A binder for this site on the FeoA family protein from Desulfocurvibacter africanus had to satisfy two kinds of chemistry. A strand offered backbone groups for hydrogen bonding, while the neighbouring helices presented greasy leucines beside a positively charged arginine. All the structures and binding outcomes described here came from computational prediction, and none was measured.

Target sequence: MTQAQPLTSFAAGSRVKVVNFDSCNHARCRLCALGLTPGVMLEIDSGGPGPLRIRVRGSSLVLGQGLASQVLASRVE

Starting nanobody: QVQLQESGGGLVQAGDSLRLSCAASGRDSDFFFLGWFRQAPGKEREFVAASGVNGDYADSVKGRFTISRNNAKNTVYLQMNSLKPEDTAVYYCVAFFFFLVDEPFSESDADYWGQGTQVTVSS

In silico complex, binder last:
């Protein structure tokens, strides 16, 4: 059974499904408006110790490492 | 909660340089990006620069302004060279948790704002 992990733990090229958010903050509403919600598929475009670049619903986002670590996801492939 | 405090503004003459500083507190430095907006009298706030993966600048300041960040001090700097009277504005430090790669920064992208520091460039 694949366990939900922070978004920051996946390698570039990974396709993942959002499970939930680990915290509540006002940036969450903006993320939801862009379609970053539980059940949505996204792709990790870049990984590593710095900011995380992802693609979701045709849009590319850059998240700070701390915010990205609060998004929990599971591997699709 | 993020708290932002700007410093370094002032009155200078055209061609001079200034360095603005913004100290951030309230969350770890890896939770947000830091940047600058400015608002000239009678105009809307406009994006100036952001400290991100590659650093972004408004076209009007490219080549003249440089943004840098000291993560250990949780501080961002804006080095403004070759200042022009058109650069006169209140400069706001901003924090934002994420940004869209393919769209211009707008004021709605900023999650937190500083109080602003006045920069006046006389001719």
């Amino acid at each position: 059974m694949t366990q939900a992990q922070p978004l920051t733990s996946f390698a570039a090229g990974s396709r993942v499904k959002v499970v939930n958010f680990d915290s509540c903050n006002h940036a969450r509403c903006r993320l939801c408006a862009l379609g970053l919600t539980p059940g949505v598929m996204l792709e990790i475009d870049s990984g590593g110790p710095g900011p995380l670049r992802i693609r979701v619903r045709g849009s590319s986002l850059v998240l700070g490492q701390g915010l990205a670590s609060q998004v929990l996801a599971s591997r699709v492939e | 909660q993020v708290q932002l405090q700007e410093s370094g503004g002032g009155l200078v003459q055209a061609g001079d340089s200034l360095r603005l500083s913004c100290a951030a507190s309230g969350r770890d430095s890896d939770f947000f990006f830091l940047g600058w907006f400015r608002q000239a009298p009678g105009k809307e706030r406009e994006f100036v620069a952001a400290s991100g993966v590659n650093g972004d600048y408004a076209d009007s300041v490219k080549g003249r302004f440089t943004i840098s960040r000291n993560n250990a001090k949780n501080t961002v700097y804006l080095q403004m060279n070759s200042l022009k009277p058109e650069d006169t504005a209140v400069y706001y430090c901003v924090a934002f948790f994420f940004f869209l790669v393919d769209e211009p920064f707008s004021e709605s992208d900023a999650d937190y704002w500083g109080q602003g520091t006045q920069v006046t460039v006389s001719s």

Numbering runs sequentially along each chain, without an antibody scheme. In the starting model, the binder's CDR3 loop paired backbone to backbone with target S60, V62 and G64, while CDR1 lay against target Q65, G66 and Q70. This design was the first lead.

## Variant 1: D30Y, V101I, D111M

Binder D30 made backbone hydrogen bonds to target Q65 and G66, V101 lay against target R53 and S60, and D111 formed a salt bridge with target R30. Predicted affinity fell sharply. No reliable pose emerged, so new contacts could not be read, but methionine could not have kept the salt bridge.

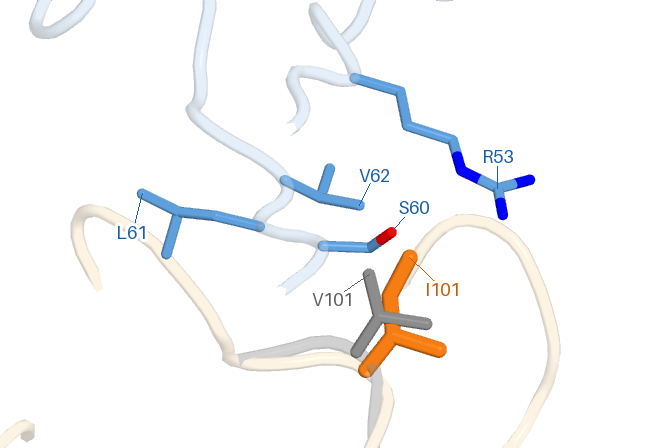
V101I near target R53, S60, L61 and V62, with the old side chain gray, the new one orange and target residues blue. Each close-up shows one of several predicted models, with close polar atoms joined by dashes; the discussion ignores those that don't recur across predictions.

## Variant 2: R27Q, D30Q, F99W

Binder R27 grazed target Q70, D30 bonded to the target's Q65 and G66 backbone, and F99 both paired with and rested on target V62. This was a poorer predicted binder. Its placement was uncertain, leaving the cause unresolved.

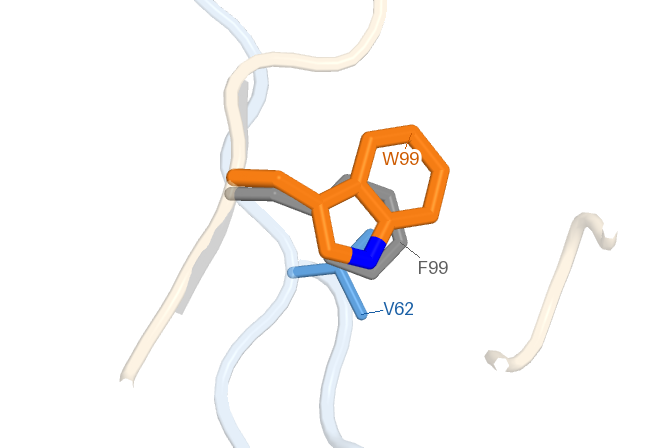
F99W beside target V62.

## Variant 3: F31D, F98L, L100P

Binder F31 covered target G66 and Q70, F98 nestled among target R30, L31, L34, L63 and L67, and L100 touched target L34 and L61. The modelled interaction got much weaker, with no trustworthy pose. Removing two rings probably cost hydrophobic contact, and proline may have distorted the paired backbone.

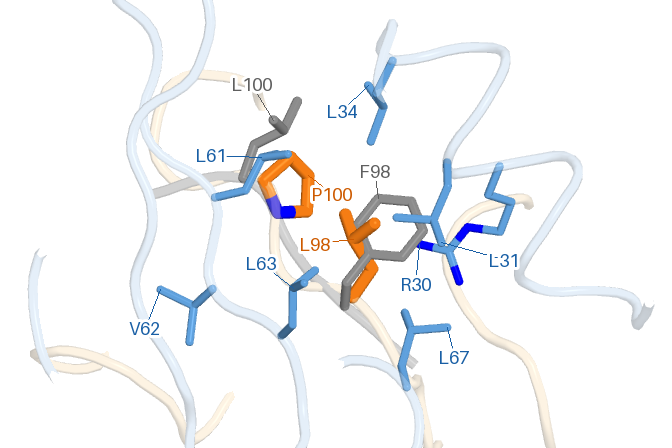
F98L and L100P among target R30, L31, L34, L61, V62, L63 and L67.

## Variant 4: F99W, D111W, Y112D

Binder F99 sat on target V62, D111 paired with target R30, and Y112 brushed target H26. The variant came out far behind in the prediction and could not be placed reliably. Losing the charge at 111 was again a plausible cause, though it was not isolated.

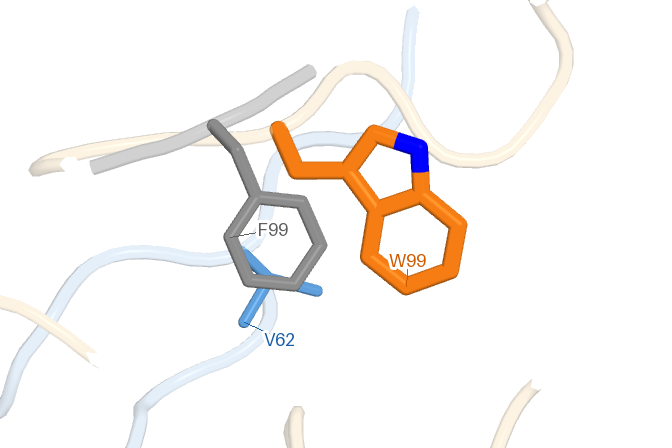
F99W next to target V62.

## Variant 5: F97V, Y112K

Binder F97 leaned on target A27 and made a backbone hydrogen bond to target G64, while Y112 had only slight contact with target H26. Predicted affinity fell, and the pose was uncertain. Valine may have been too short, or lysine unwelcome near the positive helix carrying target R30.

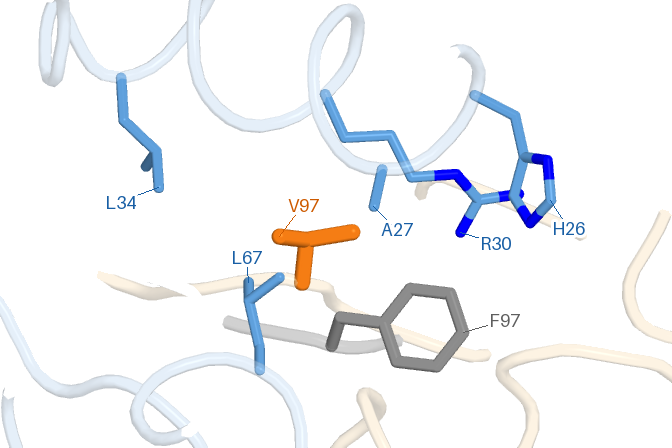
F97V with target H26, A27, R30, L34 and L67.

## Variant 6: F31L, F97L

The binder's F31 ring lay over target G66 and Q70, and its F97 ring met target A27. With leucine at both, the modelled interaction weakened. There was no dependable pose to show which replacement mattered.

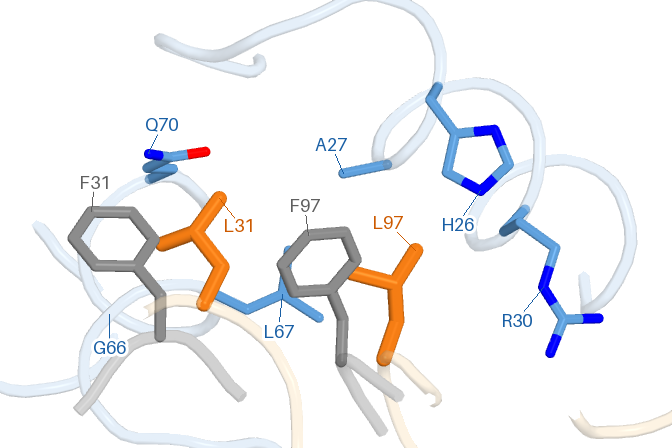
F97L and F31L with target H26, A27, R30, G66, L67 and Q70.

## Variant 7: F31Q, F98W, D111R

Binder F31 contacted target G66 and Q70, F98 filled the target's leucine patch, and D111 complemented target R30. The result was a far poorer predicted binder with no settled placement. Arginine at 111 would be expected to repel target R30, and tryptophan may have crowded the patch.

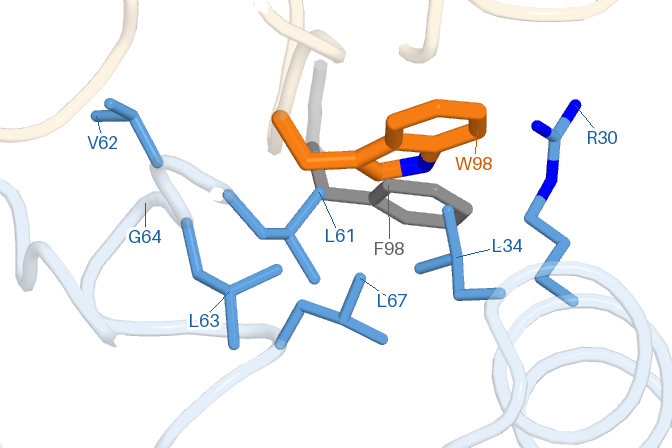
F98W among target R30, L34, L61, V62, L63, G64 and L67.

## Variant 8: F98Y, V101W

Binder F98 was surrounded by target leucines, and V101 rested on target R53 and S60. This pair came out behind in the prediction, without a credible pose. A hydroxyl could be costly to bury among leucines, although the bulk of tryptophan at 101 offered another explanation.

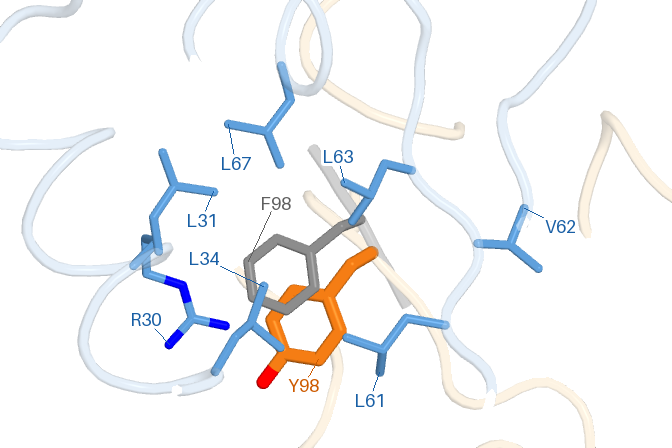
F98Y among target R30, L31, L34, L61, V62, L63 and L67.

## Variant 9: F31L, F98R, D111S

These replacements took binder F31 off target G66 and Q70, F98 out of the leucine patch, and D111 away from target R30. Predicted affinity dropped steeply, and no reliable pose was found. A positive charge at 98 probably suited neither the leucines nor the arginine, particularly with the acid at 111 gone. The starting design was still the current lead.

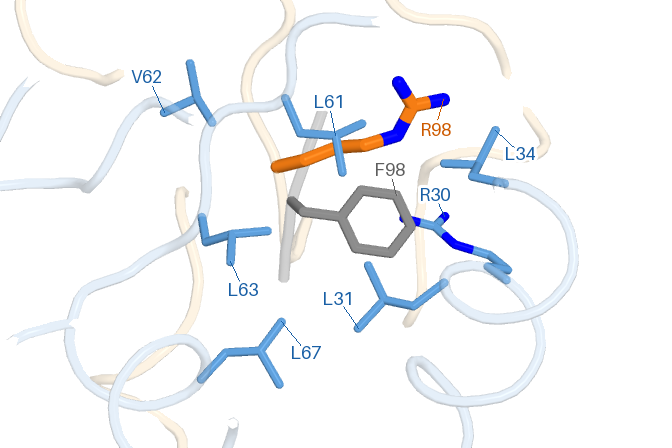
F98R, with the variant laid onto the earlier design's pose, among target R30, L31, L34, L61, V62, L63 and L67.

## Variant 10: F97L, F99Y, L100V

Binder F97 touched target A27, F99 lay on target V62, and L100 reached target L34 and L61. The modelled interaction got stronger, and all three replacements were carried forward in the current lead.

Binder L97 kept target A27 and the backbone bond to G64, and also reached target L67. Y99 preserved the contacts with target V62, while V100 retained only target L34. Binder F98 gained target A27 and F31 gained target Q65, although D30 lost its backbone bonds. Smaller neighbours may have let F98 settle more fully, but no replacement could be credited alone. F97L had also appeared in variant 6, suggesting that F31L or the different context caused that setback.

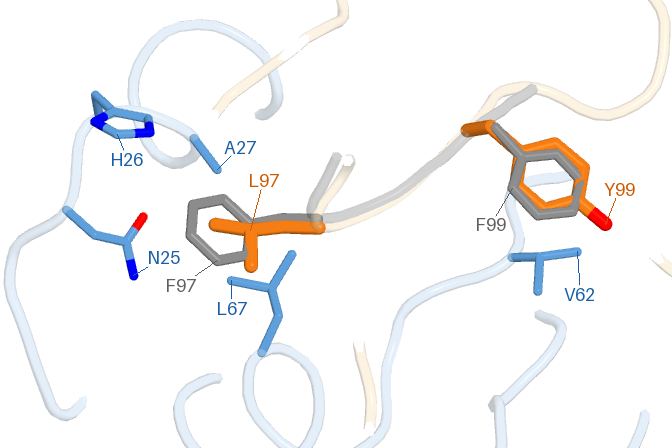
F97L and F99Y with target N25, H26, A27, V62 and L67.

## Variant 11: F31L, Y112F

In the current lead, binder F31 rested on target Q65 and Y112 on target H26. Predicted affinity fell a long way. Binder L31 shifted to target G66, L67 and Q70, and F112 made no consistent contact. Although L97 picked up target R30, it lost its backbone bond to target G64, and F98 lost both target A27 and its bond to R30. These modest replacements apparently unsettled CDR3.

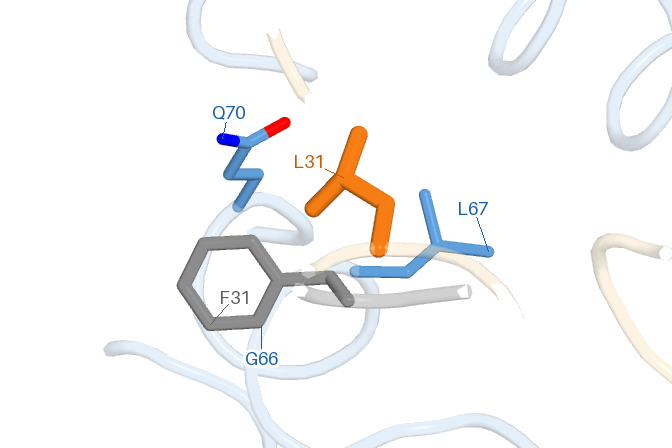
F31L, with the old binder laid onto the new pose, near target G66, L67 and Q70.

## Variant 12: G52L, S108D

Binder G52, in CDR2, had no regular target contact, and S108 only skimmed target R30. This was a better predicted binder and became the current lead, with both replacements retained. L52 still made no consistent contact, D108 lightly touched target H26 and R30, and binder D28 now met target G66. These contacts explained little. Extra negative charge near the arginine may have helped, or leucine may have steadied the binder's loops.

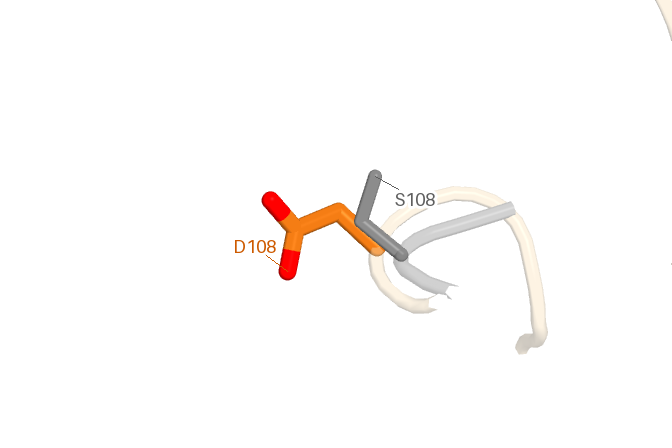
S108D, with no target residue close enough to be drawn.

## Variant 13: L97V, Y99I

Binder L97 contacted target A27, L67 and G64, and Y99 lay along target V62. The modelled interaction became much weaker. V97 kept the same partners and V100 gained target L61, but I99 held only the backbone bond to target V62. Losing the ring's packing was a likely contributor, though valine at 97 had also featured in the setback of variant 5.

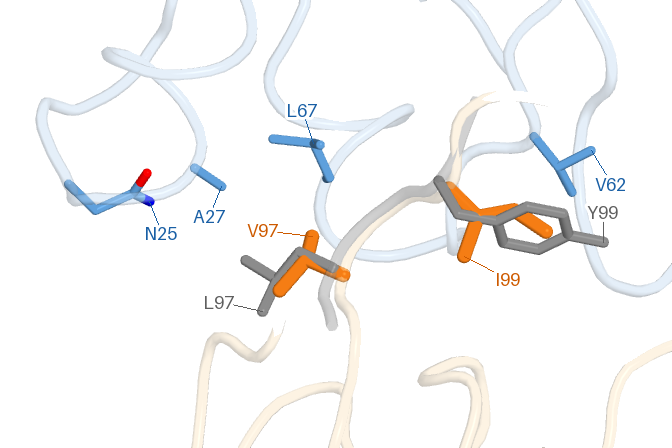
L97V and Y99I with target N25, A27, V62 and L67.

## Variant 14: Y99F, V100Y

Binder Y99 rested on target V62, while V100 by now just brushed target L34, S60 and L61. In the prediction, this variant finished well behind the current lead. F99 kept the V62 contacts and Y100 pressed on target L61, but binder L97 and F98 both lost target A27, and D28 lost target G66. The large ring at 100 may have levered the loop away from the helix.

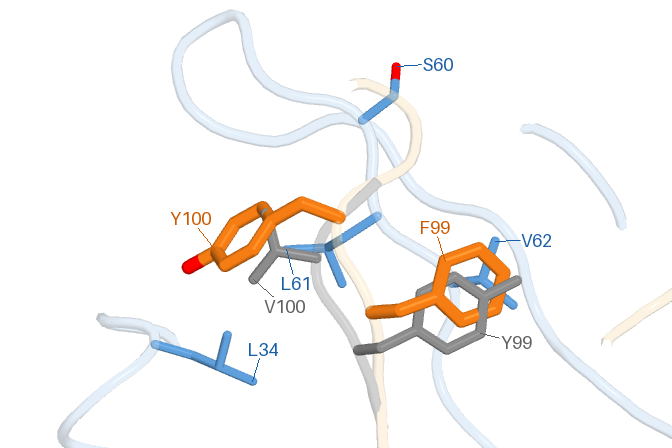
Y99F and V100Y with target L34, S60, L61 and V62.

## Variant 15: V53L, Y99G, V100L

Binder V53 had no lasting target contact, Y99 covered target V62, and V100 grazed target L34 and the strand. Predicted affinity fell heavily. G99 kept only its backbone bond, binder L52 and L53 moved onto target V62, and L100 reached target L61. Binder F31 traded target Q65 for Q70, D28 left target G66, and L97 lost its bond to target G64. The leucines apparently could not substitute for the ring, and glycine may have loosened the loop.

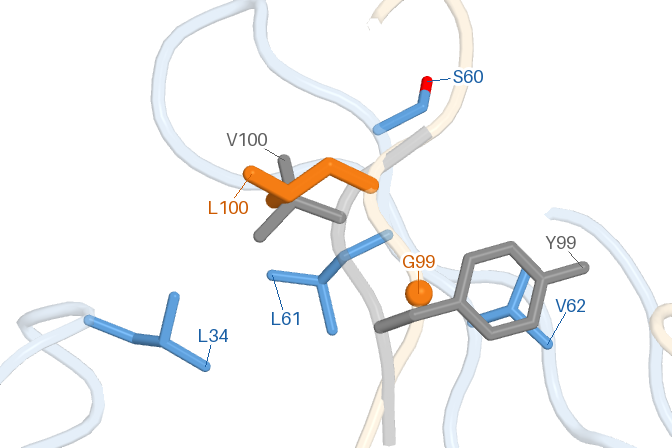
Y99G and V100L with target L34, S60, L61 and V62.

## Variant 16: D28L, V101S, A110S

Binder D28 touched target G66, V101 paired with and packed against target S60, and A110 grazed target H26. The outcome was a much poorer predicted binder. S101 kept the S60 contacts and added a hydrogen bond to target R53, L28 only brushed target Q70, and S110 changed little. An exposed hydrogen bond competes with water, so it may not have repaid the loss of strand-favoring valine or of the D28 contact.

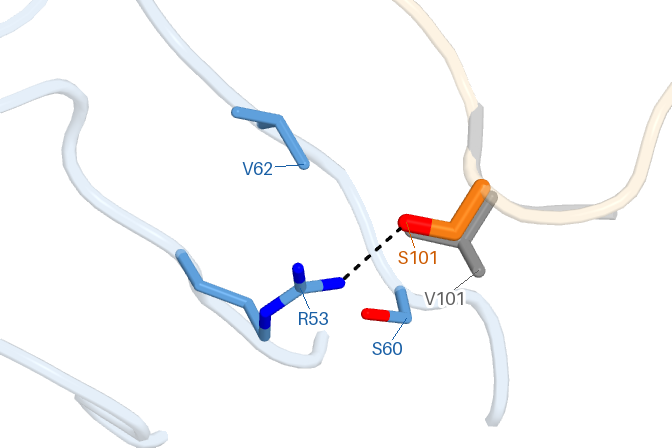
V101S with target R53, S60 and V62.

## What the predictions favored

The best design was variant 12, carrying G52L, F97L, F99Y, L100V and S108D. It was a far better predicted binder than the start, though its modelled interface was only moderately certain.

Final sequence: QVQLQESGGGLVQAGDSLRLSCAASGRDSDFFFLGWFRQAPGKEREFVAASLVNGDYADSVKGRFTISRNNAKNTVYLQMNSLKPEDTAVYYCVAFLFYVVDEPFSEDDADYWGQGTQVTVSS

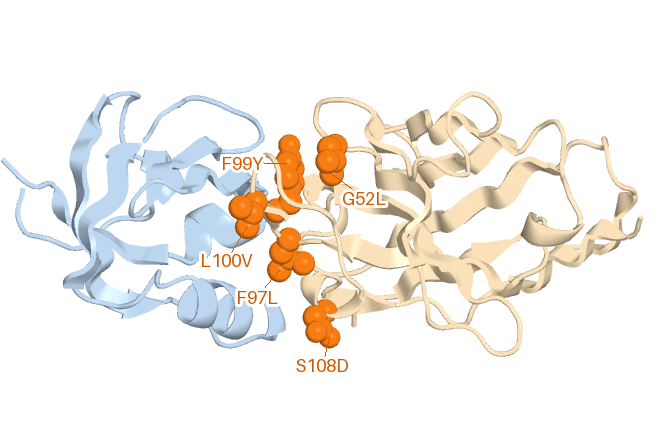
The whole final complex, with the target pale blue, the binder pale orange and side chains that differ from the start as orange spheres.

The predictions favored a CDR3 whose backbone at 97, 99 and 101 paired with target G64, V62 and S60. Binder F98 anchored the hydrophobic patch formed by target L31, L34, L61, L63 and L67. Around it, the preferred combination was leucine at 97, tyrosine at 99 and compact valines at 100 and 101. In CDR1, binder F31 covered target Q65 and G66, and F33, never varied, covered target P51 and V62 through G64. Acidic side chains suited target R30, which formed salt bridges with binder D109 and D111, with D108 nearby.

Every variant that replaced binder F31, F98, V101, D111 or Y112 came out behind, as did those with valine at 97, tryptophan or no ring at 99, or tyrosine or proline at 100. Since replacements always came in groups, these were warnings about combinations. Overall, the predictions favored keeping the backbone pairing and aromatic anchors while avoiding extra bulk along the strand and positive charge near target R30.